Scientist: The target is photosystem reaction center subunit H from Natrinema, possibly just one domain of it, and the binder is an antibody Fv.

Target sequence: MTTVLASTLSDTPVMGSDGTELGTVHNLTMNVETGELRRVLVTPASDDIRGFDRNDDGKIVVPASRMSDLDDYLIVDLTKRESDA

Starting antibody: VH: DVQLQESGPSLVKPSQTLSLTCSVTGDFNKYSAWSWIRKFPGNRLEYMGFVTYSGITYYNPSLKSRISITRDTSKNQYYLDLNSVTTEDTATYYCANLADGYWGQGTLVTVSA VL: DIVLTQSPATLSVTPGNSVSLSCRASQSVNEGLHWYQQKSHESPRLLIKYASTLQSGIPSRFSGSGSGTDFTLSINSVETEDFGMYFCQQLYTPSITFGGGTKLEIK

Predicted complex (target, then binder):
């Protein structure tokens, strides 16, 4: 099954491949001309989560291309190098 | 700091269930996953699986029919059950928080008749 | 599973010299590779996370590089306390795997 309702994704757990819980899906953005998903907005599990862009509302912003599903949750590709701080 | 300590029997008979407890203390991130890893004689490491604070699990497919990882968040304890053990399950078992690089000291479990 | 192949199996070095340890993945893991040190009778100690990020508290003589399938752990000016086993670990997928290890021994 490769198609899901967008409403089903709301509140879906989002985590790294090591099981670190990032939070739950808040919302999605898409390119309205192509229908491609662009970003997944994640309500963070805690304020201490680092290494991700956040929007003005404090949601973690993840490119949709870095998400995959595993059973009842989404996996974020955490293997992209951390910011060069 | 975070401290992880494995506890449980050091000797288990074949066909029994190996049951271990990981006790976690200190100022840890509760949204991390808690993993079990074992090291066989000869230094080969095998990832067994994790459980998250909310109870989501992942199990290594090679063990999926025999493994259960659970937790009790009120006690900050994480449990490994491995069913139907054989002598090939003899290993040092570690619990770990891989995201932050914390490992317990490890506990040797020998499976012998 | 993603297979991690470490080489050499054993590496002998005189203290003060520098060494490089190799880890090769059977498929790309992006930068999702960690390096651990494990001395006799001790737990693994995380040295490098995500290919190149030095873990807090680890001496700066340790460094990591690489991306995709080929990764290197470098130790500049090896000290006597550095001998032991070194493992790489990928976390690109939940099916986490470890390399077979490189033994670093003091010549």
């Amino acid at each position: 099954m490769t198609t899901v309702l967008a409403s089903t994704l709301s509140d879906t757990p989002v985590m790294g491949s090591d099981g670190t819980e990032l939070g739950t899906v808040h919302n999605l953005t898409m390119n309205v001309e192509t229908g491609e998903l662009r970003r997944v907005l994640v309500t963070p599990a805690s304020d201490d989560i680092r290494g991700f862009d956040r929007n003005d509302d404090g949601k973690i912003v993840v490119p949709a291309s870095r998400m995959s599903d595993l059973d009842d949750y989404l996996i974020v590709d955490l293997t992209k190098r951390e910011s060069d701080a | 700091d975070v401290q992880l300590q494995e506890s449980g029997p050091s000797l288990v008979k074949p066909s029994q269930t190996l049951s271990l407890t990981c006790s976690v203390t200190g100022d840890f991130n509760k949204y991390s996953a808690w993993s079990w890893i074992r090291k066989f004689p000869g230094n080969r490491l095998e990832y067994m699986g994790f459980v998250t604070y909310s109870g989501i699990t992942y199990y290594n497919p090679s063990l999926k029919s025999r493994i259960s990882i659970t937790r009790d968040t009120s006690k900050n304890q994480y449990y490994l059950d491995l069913n139907s053990v054989t002598t090939e399950d003899t290993a040092t078992y570690y619990c770990a928080n891989l995201a932050d690089g914390y490992w317990g000291q490890g506990t040797l479990v020998t499976v012998s008749a | 599973d993603i297979v991690l192949t470490q080489s050499p199996a054993t590496l002998s070095v005189t203290p003060g010299n520098s060494v490089s340890l190799s880890c090769r993945a059977s498929q790309s893991v992006n930068e999702g590779l960690h390096w651990y040190q494990q001395k006799s009778h001790e737990s693994p100690r995380l040295l490098i996370k995500y290919a190149s990020t030095l873990q807090s508290g680890i001496p700066s003589r340790f460094s990591g590089s690489g991306s995709g399938t080929d990764f290197t752990l470098s130790i500049n000016s090896v000290e006597t306390e550095d001998f032991g086993m070194y493992f790489c670990q990928q976390l690109y997928t939940p099916s986490i795997t470890f390399g077979g290890g490189t033994k670093l021994e003091i010549k």

Where do they meet?

Colleague: On a patch of strands and loops. All structures and binding outcomes here are computed predictions, not measurements. Antibody residues are marked heavy or light and numbered sequentially along each chain.

The heavy CDR loops cover target Pro13, Met15, Asp18, Gly19 and Tyr73, while heavy Tyr31 and Ser54 hydrogen-bond to target Glu21. The light chain meets target Ser17 and the stretch from Asp77 to Arg81. Each variant builds on the best design so far, the template.

Scientist: What does heavy S54I + light P94I do?

Colleague: That variant is expected to be a much weaker binder. Heavy Ser54 in CDR-H2 loses the hydroxyl that bonded to target Glu21, and light Pro94 in CDR-L3 had rested against target Ser17. No reliable pose emerges, so the new contacts are unknown.

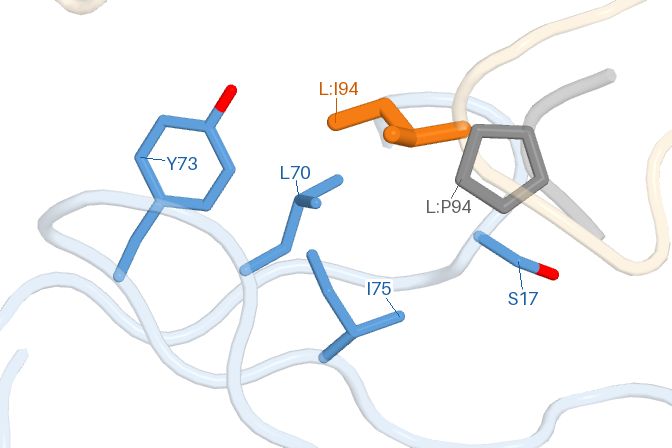
Light P94I near target Ser17, Leu70, Tyr73 and Ile75, with the old side chain gray, the new one orange and target residues blue. Each close-up shows one of several predicted models, with close polar atoms joined by dashes; the description keeps to bonds found in a majority of the models.

Scientist: And heavy K30T+I56Y?

Colleague: This is expected to be a stronger binder, and it becomes the template. Heavy Tyr56 keeps isoleucine's contacts with target Pro13, Met15 and Tyr73 and also reaches Glu21, as does the packing of heavy Tyr31. Heavy position 30 makes no lasting contact either way. The broader ring plausibly covers the patch better, though the substitutions are not separated.

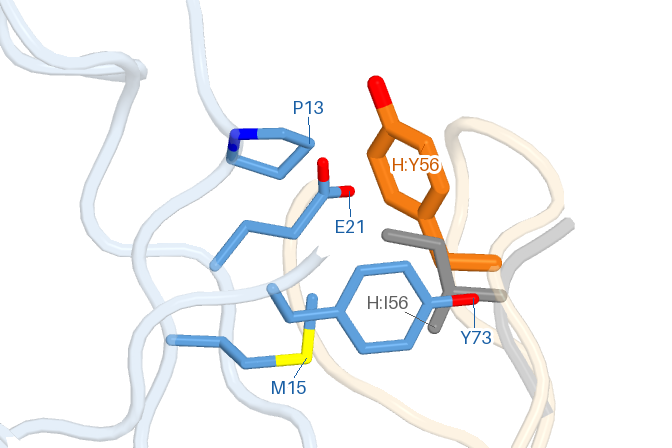
Heavy I56Y with target Pro13, Met15, Glu21 and Tyr73.

Scientist: How about heavy Y31P+S54G?

Colleague: A much weaker binder is expected, with no dependable placement. Both original residues hydrogen-bonded to target Glu21, heavy Tyr31 through its CDR-H1 backbone. Proline restricts the backbone and lacks an amide hydrogen, while glycine has no hydroxyl, so either could disrupt that network.

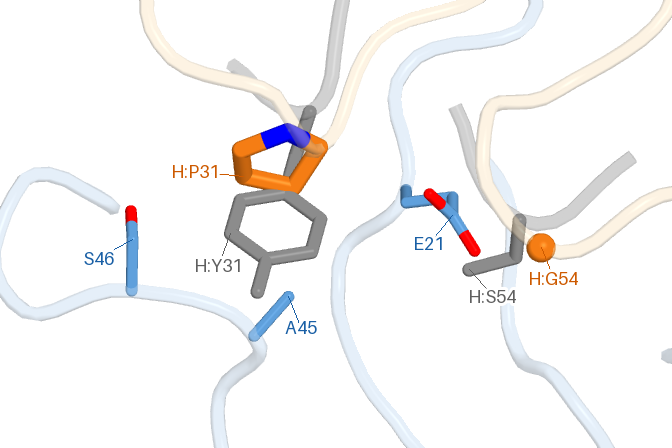
Heavy Y31P+S54G with target Glu21, Ala45 and Ser46.

Scientist: What comes of heavy F50G + light G32P+Y50D+L91F?

Colleague: It is expected to be a far weaker binder, and its pose is uncertain. Heavy Phe50 covered target Met15, Asp18 and Gly19, so glycine probably leaves a hollow. But light Tyr50 and, marginally, light Gly32 met target Thr79, and light Leu91's backbone bonded to target Ser17, so the blame may be shared.

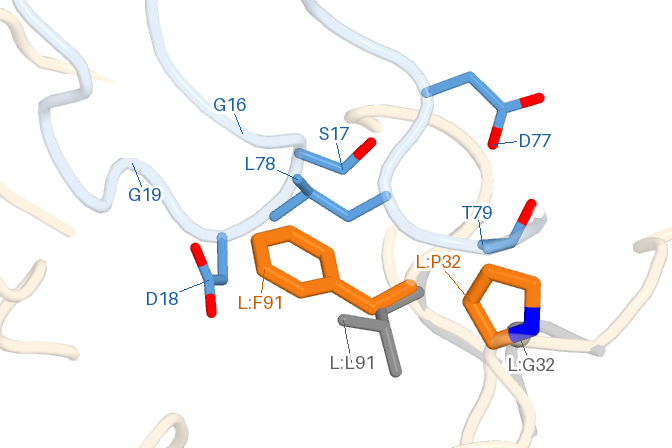
Light L91F+G32P, overlaid on the template's pose, near target Ser17, Asp18, Asp77 and Thr79.

Scientist: And heavy Y31E+Y56H + light P94S?

Colleague: Here a weaker binder is expected. Heavy Glu31 keeps the backbone bond to target Glu21 and bonds to Ser46, but loses tyrosine's packing. Heavy His56 no longer lies against target Glu21, and light Ser94 only grazes target Ser17 and Ile75. New hydrogen bonds apparently fail to repay the lost packing.

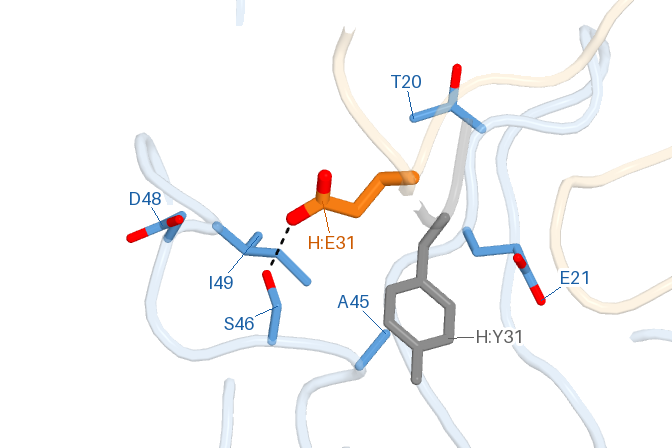
Heavy Y31E near target Glu21, Ala45, Ser46 and Asp48.

Scientist: What about heavy S54H + light L91R+T93R?

Colleague: That is expected to be a stronger binder, and all three carry forward. Heavy His54 retains the hydrogen bonds to target Glu21 and adds packing against it. Light Arg91 keeps its backbone bond to target Ser17 and forms a salt bridge with Asp18, while light Arg93 brushes target Ser17, Ser68 and Asp69. Positive charge may suit these acidic surroundings, but no single substitution can be credited.

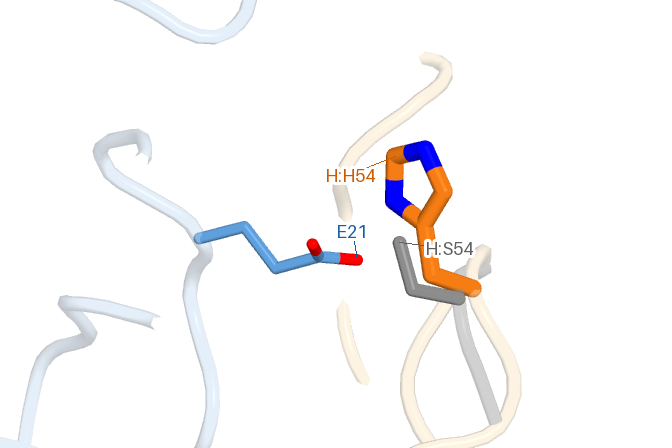
Heavy S54H beside target Glu21.

Scientist: What happens with heavy H54S+Y56I?

Colleague: Restoring those starting residues is expected to give a much weaker binder. Heavy Ser54 keeps only its side-chain bond to target Glu21, heavy Ile56 misses target Pro13, and the pose shifts. That suggests the larger rings matter, at least as a pair.

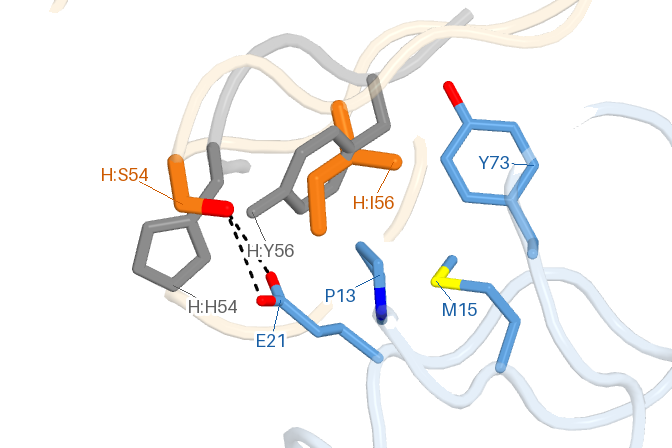
Heavy H54S+Y56I with target Pro13, Met15, Glu21 and Tyr73.

Scientist: And heavy Y31L+F50D+L98K + light Y50K?

Colleague: The expectation is a far weaker binder, without a trustworthy pose. Three aromatic rings disappear from the interface. Heavy Asp50 would also bring negative charge toward target Asp18, a likely penalty. Heavy Leu98 in CDR-H3 only skimmed that aspartate, and what lysine does there is unknown.

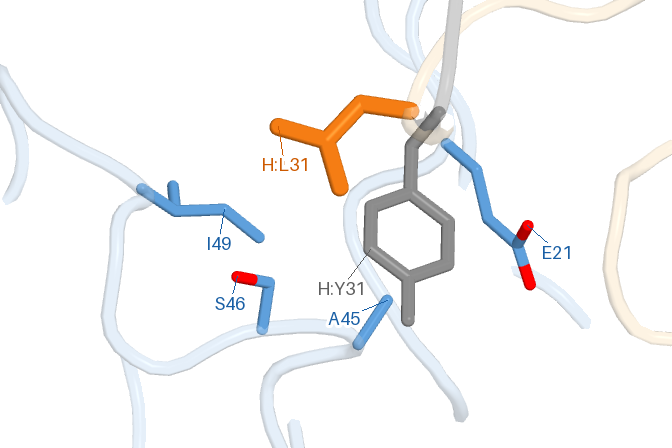
Heavy Y31L near target Glu21, Ala45, Ser46 and Ile49.

Scientist: How does heavy Y31K+Y53R fare?

Colleague: It is expected to be a much weaker binder. Heavy Lys31 holds the backbone bond to target Glu21 but gives up Ala45 and Ser46. Heavy positions 53 and 54 both lose their backbone bonds to target Glu21. Nearby positive charge seems a poor replacement for fit.

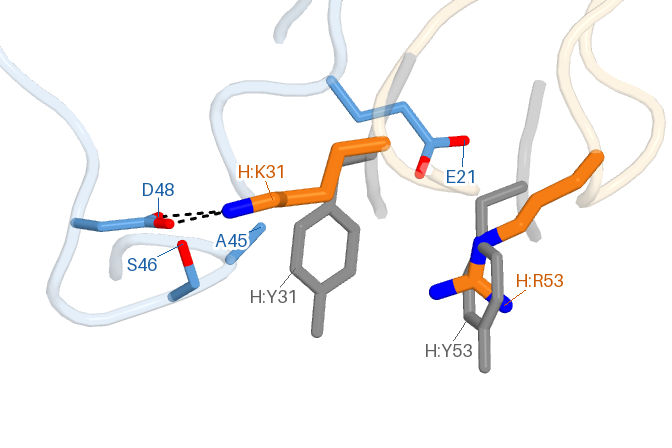
Heavy Y31K+Y53R with target Glu21, Ala45, Ser46 and Asp48.

Scientist: What of heavy H54T+Y56R+L98Y + light Y50F?

Colleague: A far weaker binder is expected. Heavy Thr54 preserves the contacts with target Glu21, but heavy Arg56 loses target Met15 and Glu21. Light Phe50 meets target Ser17 and Thr79 in a shifted pose. Heavy Tyr98 now lies on target Met15 and Gly19, while heavy Phe50 loses target Asp18 and Gly19, perhaps crowded out by the added ring.

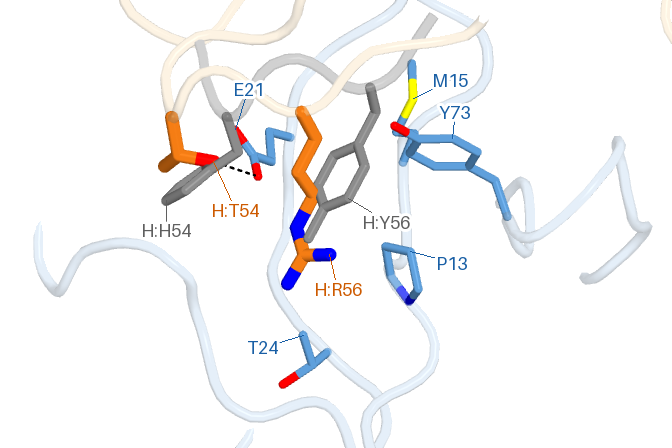
Heavy H54T+Y56R near target Pro13, Met15, Glu21 and Tyr73.

Scientist: And heavy Y31N+T52V + light E31W+R93Y?

Colleague: This variant is expected to be a much weaker binder, and it cannot be placed reliably. Valine lacks the hydroxyl with which heavy Thr52 bonded to target Glu21, and tryptophan cannot make light Glu31's salt bridge to target Arg81. Either loss could contribute, as could removing the heavy Tyr31 ring.

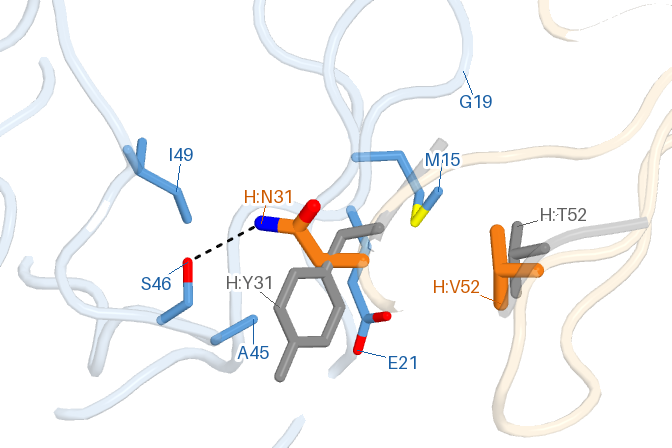
Heavy Y31N+T52V near target Met15, Gly19, Glu21 and Ser46.

Scientist: What does heavy Y53V+L98E + light Y50F+I96N give?

Colleague: It is expected to make a far weaker binder, with the pose unresolved. Heavy Leu98 and light Ile96 both sat at the edge of target Asp18, which glutamate might repel. Heavy Tyr53's backbone bonded to target Glu21 and light Tyr50 covered target Leu78 and Thr79, so other causes remain possible.

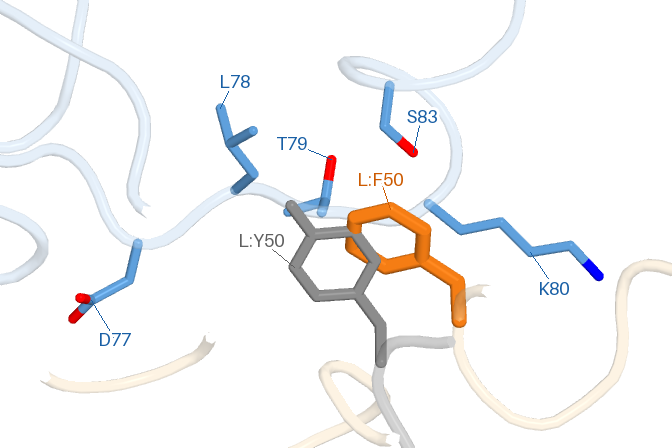
Light Y50F near target Asp77, Leu78, Thr79 and Lys80.

Scientist: How about heavy A33S+F50N+Y53K+H54N?

Colleague: A much weaker binder is expected, and no convincing pose appears. Heavy Ala33 and Phe50 lay against target Gly19, while heavy Tyr53 and His54 bonded to target Glu21. The replacements may disturb both neighboring patches.

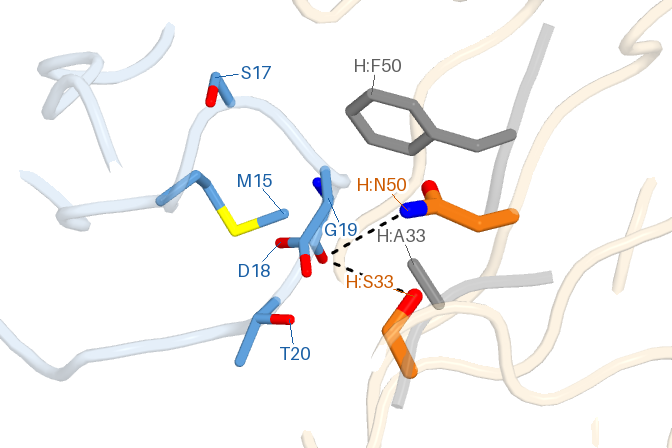
Heavy A33S+F50N near target Met15, Asp18 and Gly19.

Scientist: And heavy T52S+Y58H + light Y50A+T53D?

Colleague: That variant is expected to be a stronger binder and becomes the template. Heavy Ser52 still bonds to target Glu21, though it leaves Met15 and Gly19. Light Ala50 in CDR-L2 keeps target Thr79 but loses Leu78. Heavy His58 and light Asp53 make no persistent contact. Light Arg93 and Ile96 settle against target Asp69 and Asp18 respectively, while light Arg91 loses its salt bridge. These contacts do not clearly explain the gain.

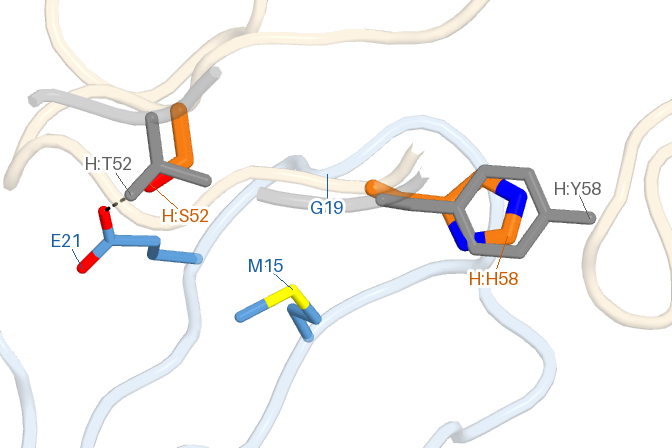
Heavy T52S+Y58H with target Met15, Gly19 and Glu21.

Scientist: What about heavy Y53F+L98Q + light N30D?

Colleague: It is expected to be a much weaker binder. Heavy Phe53 keeps the backbone bond to target Glu21, and heavy Gln98 grazes target Asp18 as leucine did. Light Asp30 in CDR-L1, however, puts negative charge beside target Asp77. Repulsion is a plausible cause, though not isolated.

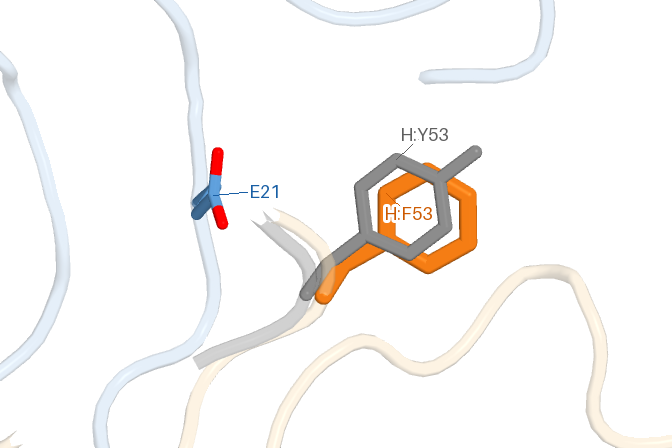
Heavy Y53F beside target Glu21.

Scientist: Which design is best overall?

Colleague: The one carrying heavy K30T+T52S+S54H+I56Y+Y58H + light Y50A+T53D+L91R+T93R. It is expected to be a much stronger binder than the start, with moderate confidence in its modelled interface.

Its sequence: VH: DVQLQESGPSLVKPSQTLSLTCSVTGDFNTYSAWSWIRKFPGNRLEYMGFVSYHGYTHYNPSLKSRISITRDTSKNQYYLDLNSVTTEDTATYYCANLADGYWGQGTLVTVSA VL: DIVLTQSPATLSVTPGNSVSLSCRASQSVNEGLHWYQQKSHESPRLLIKAASDLQSGIPSRFSGSGSGTDFTLSINSVETEDFGMYFCQQRYRPSITFGGGTKLEIK

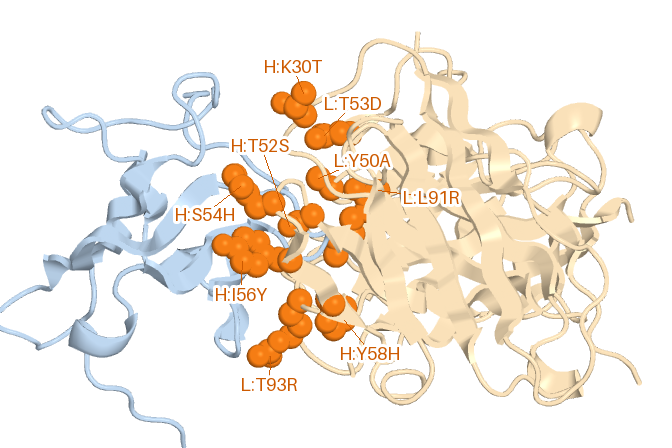
The whole final complex, with the target pale blue, the binder pale orange and side chains that differ from the start as orange spheres.

Scientist: So what does this target want from a binder?

Colleague: The predictions favor surrounding target Glu21 with hydrogen bonds, from the backbone at heavy 31, 53 and 54, a small hydroxyl side chain at heavy 52, and histidine at heavy 54. They favor aromatic packing too: heavy Tyr31 by target Ser46, heavy Phe50 over target Met15, Asp18 and Gly19, and heavy Tyr56 across target Pro13, Met15 and Tyr73.

Arginines at light 91 and 93 fit near target Ser17 and Asp69, although the salt bridge appears dispensable, and light 50 can be small. The predictions argue against removing those heavy-chain rings, stripping hydrogen-bond partners from target Glu21, or placing acidic residues beside target Asp18 or Asp77. Since every variant combines substitutions, each positional preference remains an inference.